# A minibinder against a Nocardia protein, change by change

The starting design is a 71-residue helical minibinder that lays its fourth helix across helices, strands and a loop of its target, the mycothiol-dependent maleylpyruvate isomerase metal-binding domain-containing protein from Nocardia.

Target sequence: MDVIDMHRRAADRFGAHVERVGAGQWDLPTPCTEWDVRALVEHVVANHRRMAGLLHGRPFEAVDEEPDRSWRAVTAAVRSGFTLPGALDRTAPSPFGGDGPISGLIFIITADLATHTWDLARATGADEALDAELVAALLPGIERAQPVMTASGRFAPPVPVPDAAGPQERLLGLLGRRMRP

Starting design: MKTFQEALDFLREFYKDNEAVRRILDEAERIFQREGADAAASYVFRAVSGLSANIRLVAMAVLSKFKKRSR

Here is the predicted structure of the unmutated complex.
Amino acid sequence: MDVIDMHRRAADRFGAHVERVGAGQWDLPTPCTEWDVRALVEHVVANHRRMAGLLHGRPFEAVDEEPDRSWRAVTAAVRSGFTLPGALDRTAPSPFGGDGPISGLIFIITADLATHTWDLARATGADEALDAELVAALLPGIERAQPVMTASGRFAPPVPVPDAAGPQERLLGLLGRRMRP
Amino acid sequence: MKTFQEALDFLREFYKDNEAVRRILDEAERIFQREGADAAASYVFRAVSGLSANIRLVAMAVLSKFKKRSR
């Protein structure tokens, strides 16, 4: 699975959950103790605003909008950025320091987006199942990168999972989420 | 990993069963000795661009700190 297709799958699923957030649910707590539902969605929007700017070669301006409209706007900008000649061949600032390939940055944002889709689903009582093909595509890279991610201090520490855990629970555990109490 | 050599050794262990990656890392080490870490990291990023997204992620995670920011 190509990293652009991975991001499309993750973005579509996140968007579907955002659209289902009820009017009374925006202030509900999430598994991310620092964020309620509104703050979680705003965090995801901010990350994608930053990615859109990298792909287009200029900052994507912040727009003071409702979270679901903001999400659709930054998603459209990112998707249009994927079509720009040479955009994916460039390097950009890396979360691990220095510069890295844009395809690696897209992978990280996609993994973060899939994880936050689960956070949002848990918070709102929605279907917590992620896209199984996407999870299978993400898991090998996240498993191998996890020691470096942990050492960077920029990612939640991994949590242990049962030996019988399926791919989704294993991926989420590597990214600091406990599916089962 | 504090040094570029430690980072290469780390990647070699992860990809010990992948011949294409092993050849890339061997060439990267030769470039490192001749031209330094920035050139070697740039070579790896170009050489893995046709490989799986997972390999590209891990290469970035391990090596990007050795590559100077673009002008």

On binder helix 4, L57, M60 and A61 meet a largely nonpolar target surface that includes F96, F107 and I108. Binder S64 and the tail beyond it follow the target strand around D99, while helix 1 reaches target R144 and helix 3 touches target P101.

All structures and binding outcomes here come from computer prediction, not measurement. Each mutant is made from, and compared with, the baseline, meaning the best design so far.

## 1. A61→W

What does tryptophan do in place of this helix 4 alanine?

Result: The change is predicted to be severely damaging. Alanine rests against target F96 and V148, whereas the mutant cannot be placed reliably. The large indole probably does not fit.

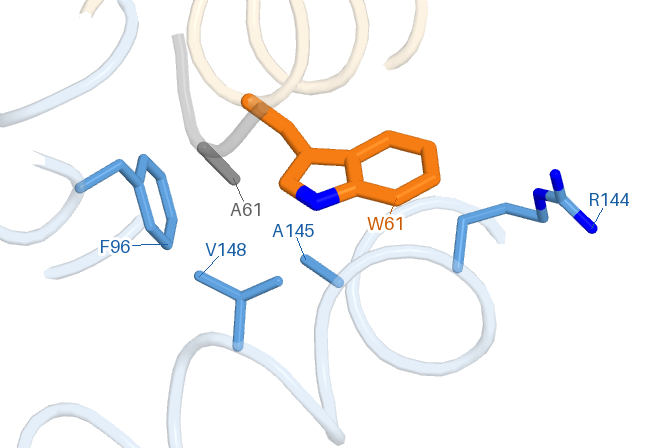
A61→W beside target F96, R144, A145 and V148, with the old side chain gray, the new one orange and target residues blue. Here and below, any dashes link polar atoms that lie close in one sampled model; only those that persist from model to model count as bonds in the text.

## 2. F45→E

How does glutamate fare at this helix 3 position?

Result: It comes out far behind in the prediction. Phenylalanine covers target G100 and P101, and with glutamate no dependable binding arrangement emerges. A charge likely suits this flat, uncharged patch poorly.

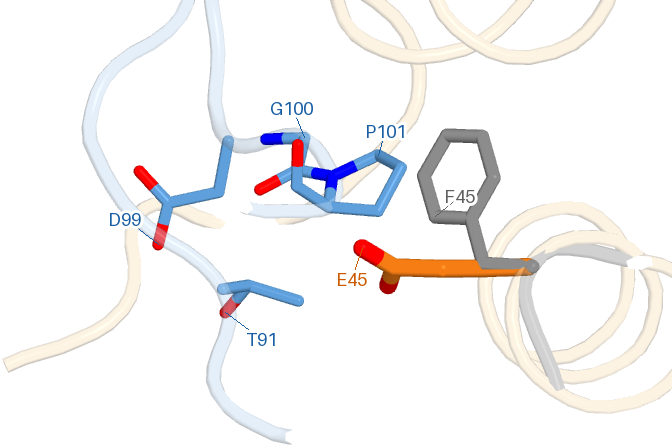
F45→E overlaid on the baseline pose, near target D99, G100 and P101.

## 3. S70→L

What follows from putting leucine in the tail?

Result: The predicted damage is large. Serine hydrogen-bonds to target D99 through both backbone and side chain, while the mutant's placement is uncertain. A greasy group may be unwelcome beside that acid.

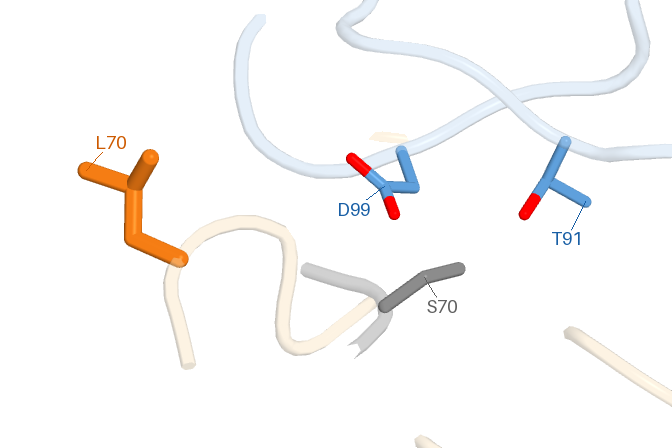
S70→L overlaid on the baseline pose, near target T91 and D99.

## 4. F14→Q

How does glutamine compare with phenylalanine on helix 1?

Result: It is predicted to be highly advantageous and becomes the baseline. Glutamine still lies against target R144, though without the earlier backbone hydrogen bond. Binder V58 gains target G141, while binder F10, R56 and L57 lose packing against target V148, S103 and A145, respectively. A polar amide may be a better neighbour for arginine, but the contacts do not explain so large a gain.

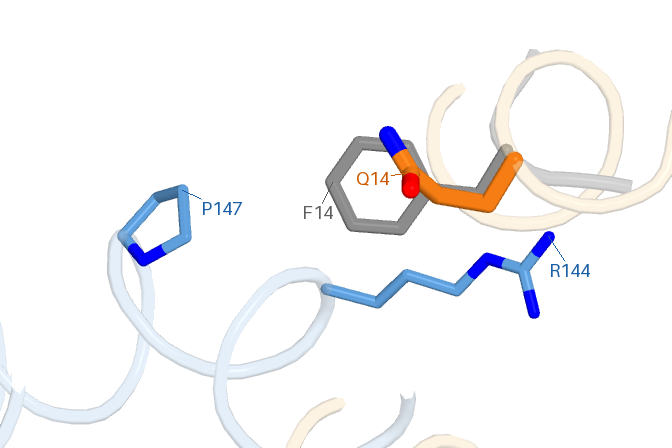
F14→Q with target R144 and P147.

## 5. F45→G/R56→F

What happens when helix 3 gives up a ring and helix 4 receives one?

Result: The mutant falls far behind in the prediction. In the baseline, binder F45 rests on target P101 and binder R56 only grazes target V3 and S103. The mutant has no trustworthy docked position. Uncovering the proline is a plausible cause, though the changes are not tested separately.

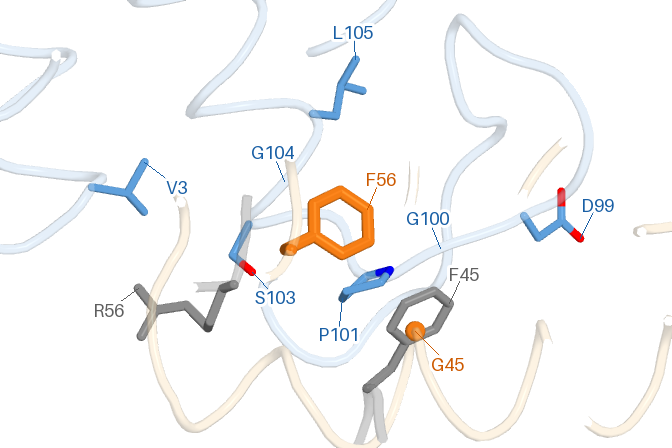
F45→G/R56→F near target V3, G100, P101 and S103.

## 6. K68→Y

Does tyrosine at this tail position make a difference?

Result: It is predicted to be tolerated, and the baseline stays. Both side chains merely brush target D99, which suggests little role at the interface.

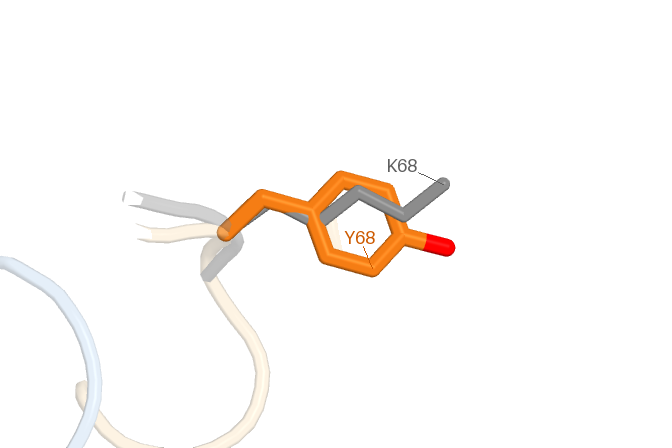
K68→Y, with no target residue close enough to draw.

## 7. A61→G/K65→N

What do shorter side chains do at these helix 4 positions?

Result: Together they are predicted to be damaging. Glycine scarcely reaches target F96, where alanine was seated. Asparagine stays against target G97 but trades lysine's backbone hydrogen bond there for a bond to the F96 backbone. Nearby packing shifts too, with binder M60 gaining target S94 and losing L105. Glycine may loosen the helix, but either change could be responsible.

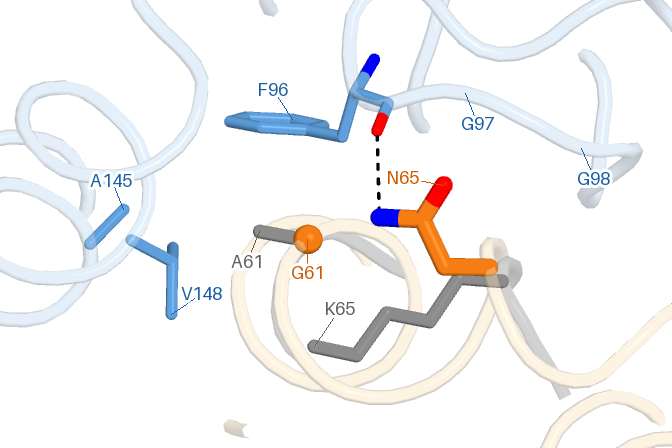
A61→G/K65→N with target F96, G97 and V148.

## 8. A61→W

How does this tryptophan fare with binder Q14 present?

Result: Again it comes out far behind in the prediction. Alanine's contact with target F96 gives way to an unreliable placement of the binder. The same outcome on both backgrounds supports the idea that space here is tight.

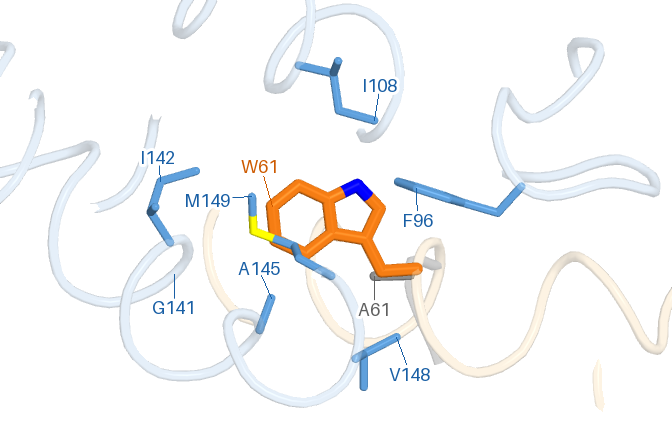
A61→W among target F96, I108, A145, V148 and M149.

## 9. L57→F

What is the effect of an aromatic ring at this helix 4 position?

Result: The change is predicted to be advantageous and joins the baseline. Phenylalanine keeps leucine's contacts with target F107, I108 and G141 and adds F96, I142 and A145. It appears to fill this hydrophobic pocket more completely.

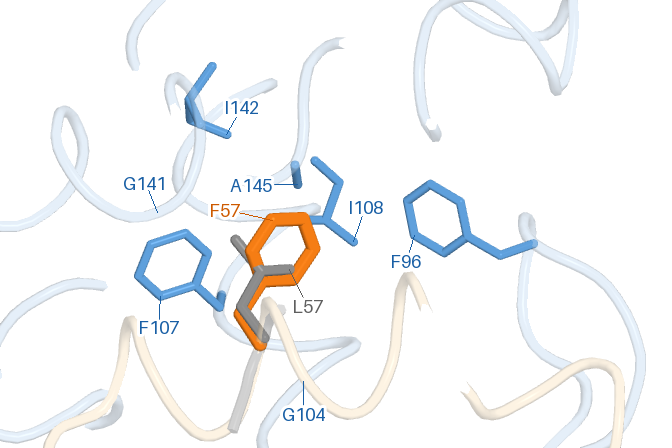
L57→F among target F96, F107, I108, I142 and A145.

## 10. F10→Y/N54→E

What comes of a hydroxyl on helix 1 and an acid on helix 4?

Result: The pair comes out ahead in the prediction, and both are carried forward. Tyrosine retains the ring's contact with target P147 and adds a hydrogen bond to the target R144 backbone. Glutamate keeps asparagine's packing against target P140, loses F107 and G141, and forms a salt bridge with R144. Engaging this arginine probably helps, though neither change can be credited alone.

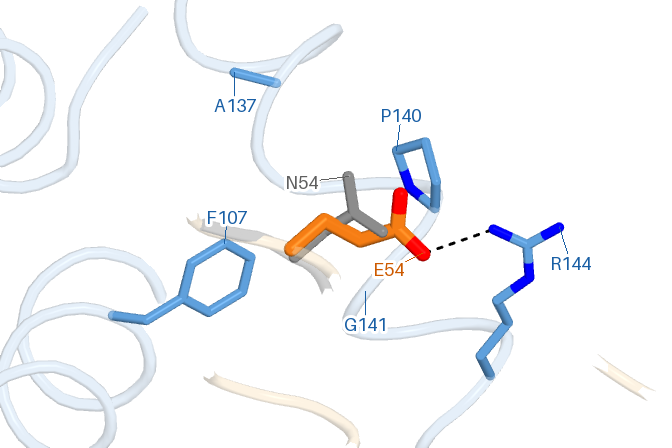
N54→E with target F107, P140, G141 and R144.

## 11. M60→Y

How does tyrosine compare with methionine midway along helix 4?

Result: The prediction is about level, so methionine stays. Tyrosine covers the same target residues, F96, G100, P101, G104 and L105, and also reaches S94. Binder R56 gains a hydrogen bond to target S103, while binder A53 loses target V3. Either side chain seems to cover this surface adequately.

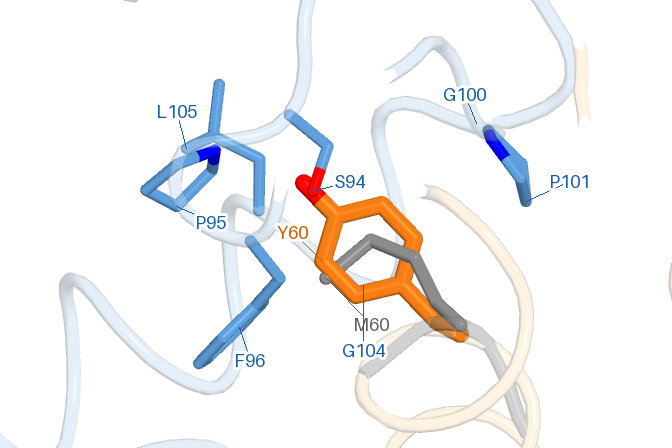
M60→Y near target S94, F96, P101 and L105.

## 12. K67→H

What does histidine do in place of this tail lysine?

Result: It is predicted to be neutral and is not kept. Both residues lean on target D99 and hydrogen-bond with it backbone to backbone, an interaction that presumably needs no lysine.

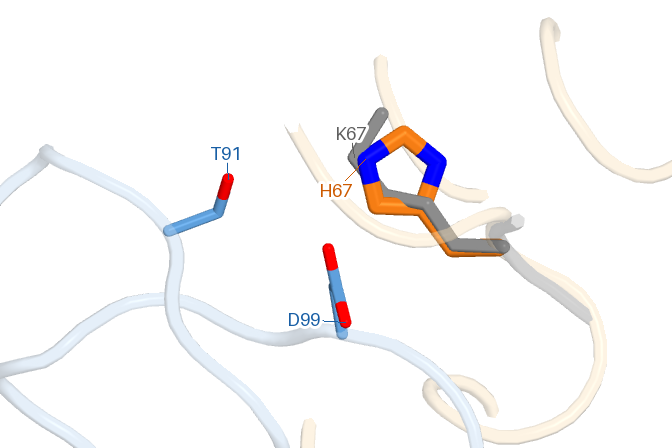
K67→H beside target T91 and D99.

## 13. Y15→F

Does removing this helix 1 hydroxyl matter?

Result: The removal is predicted to be tolerated, leaving the baseline unchanged. Either ring lies against target R144, and binder Q14 gains a hydrogen bond to that arginine. The hydroxyl appears dispensable.

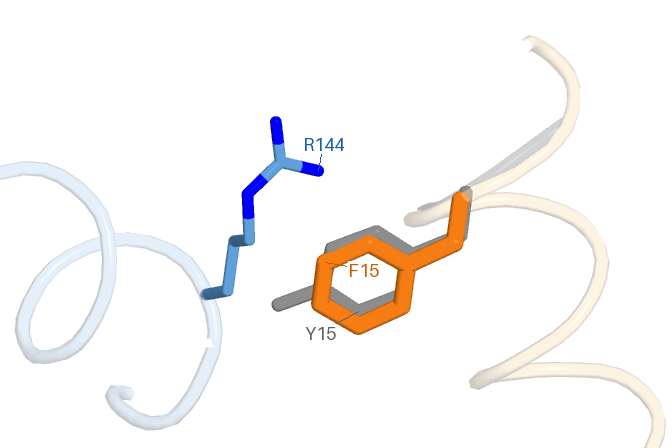
Y15→F beside target R144.

## 14. R56→W/S64→K

How do tryptophan and lysine fare together on helix 4?

Result: They are predicted to be strongly damaging. Tryptophan settles on target G100, P101 and G104, where arginine hardly met the target, and binder F45 and M60 both lose target P101. Lysine reaches target F96 and G97, bonding to the F96 backbone, but serine's hydrogen bonds to target S94, G97 and D99 vanish. Displaced neighbours, lost bonds or both could account for the drop.

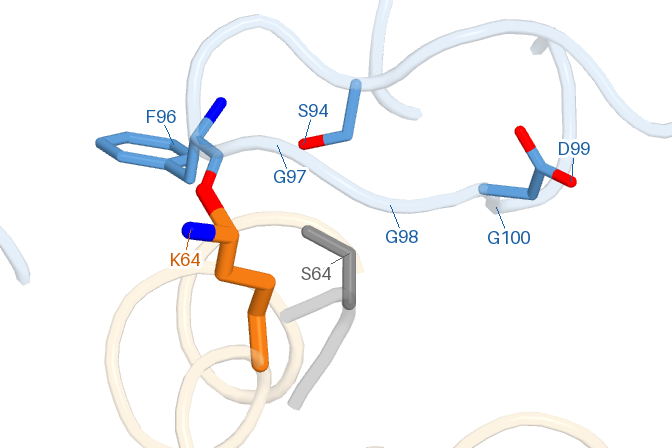
S64→K near target S94, F96, G97 and D99.

## 15. S70→K

What happens with lysine near the end of the tail?

Result: The predicted outcome is about the same, and serine stays. Lysine only skims target D99, giving up serine's hydrogen bonds. Those bonds therefore look optional on this baseline, and leucine's earlier penalty may reflect its nonpolar character.

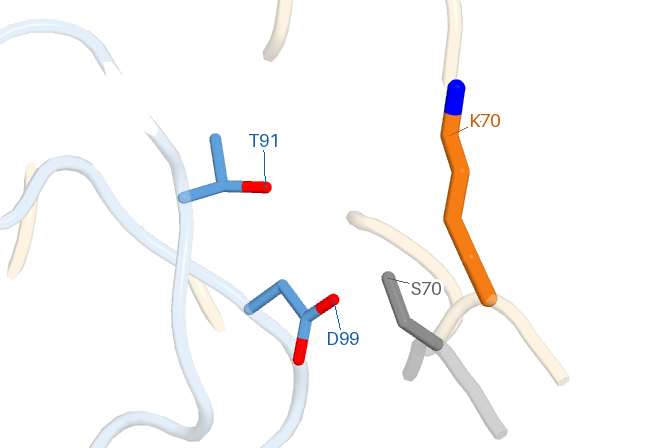
S70→K near target T91 and D99.

## 16. Y10→W/S64→R

What do larger side chains do at these helix 1 and helix 4 positions?

Result: The mutant lands far behind in the prediction. Tryptophan loses tyrosine's hydrogen bond to target R144 and its packing against P147. Arginine bonds to the backbone of target F96 and G97 but drops serine's links to S94 and D99. Binder K65 and K67 also lose their backbone bonds to the target strand. As in mutant 14, a long residue at binder position 64 may disrupt this pairing, though neither mutant isolates it.

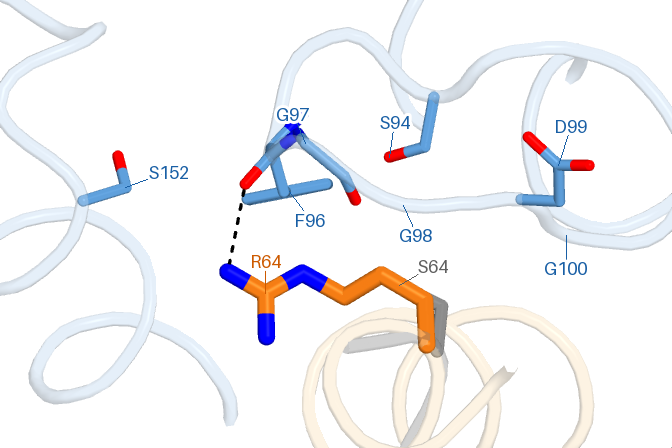
S64→R near target S94, F96, G97 and D99.

## 17. F57→W

How does the hydrophobic pocket respond to tryptophan?

Result: The change is predicted to be tolerated, and phenylalanine remains. Tryptophan keeps the existing pocket contacts, adds target G104 and M149, and hydrogen-bonds to the target G141 backbone. Binder F45 and R56 also gain contacts, but binder M60 loses target F96 and binder S64 loses its backbone bond to target D99. The gains and losses may cancel.

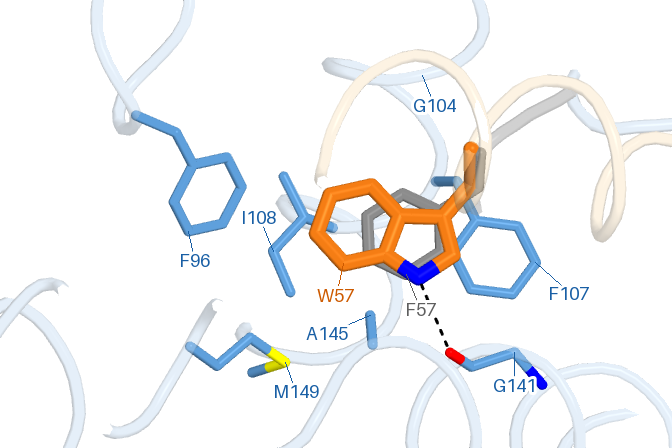
F57→W among target F96, F107, I108, G141 and M149.

## What this target wants from a binder

The best design, mutant 10, carries F10→Y/F14→Q/N54→E/L57→F. It comes out far ahead of the start in the prediction, with a confidently modelled interface.

Final design: MKTFQEALDYLREQYKDNEAVRRILDEAERIFQREGADAAASYVFRAVSGLSAEIRFVAMAVLSKFKKRSR

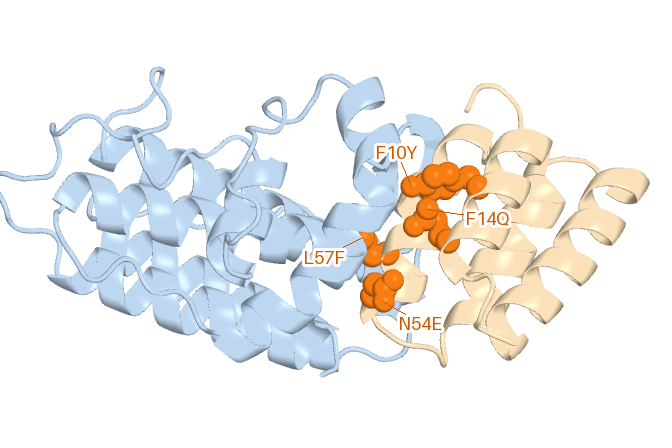
The final complex, with the target pale blue, the binder pale orange and side chains that differ from the start as orange spheres.

The predictions favor a hydrophobic centre on the binder: phenylalanine or tryptophan at 57 to fill the pocket, methionine or tyrosine at 60, a small alanine at 61 against target F96, and phenylalanine at 45 over target P101.

Around target R144 they favor polar partners, namely binder Q14 and the Y10 and E54 pair. Along the target strand, they favor keeping the compact binder S64 and the backbone hydrogen bonds beside it. Binder positions 15, 67 and 68 accept the alternatives tried, and 70 takes serine or lysine.

The predictions argue against tryptophan at binder position 61, glutamate at 45 and leucine at 70. Glycine at 45 or 61, aromatic rings at 56 and long basic residues at 64 also look risky, although that evidence comes only from paired changes.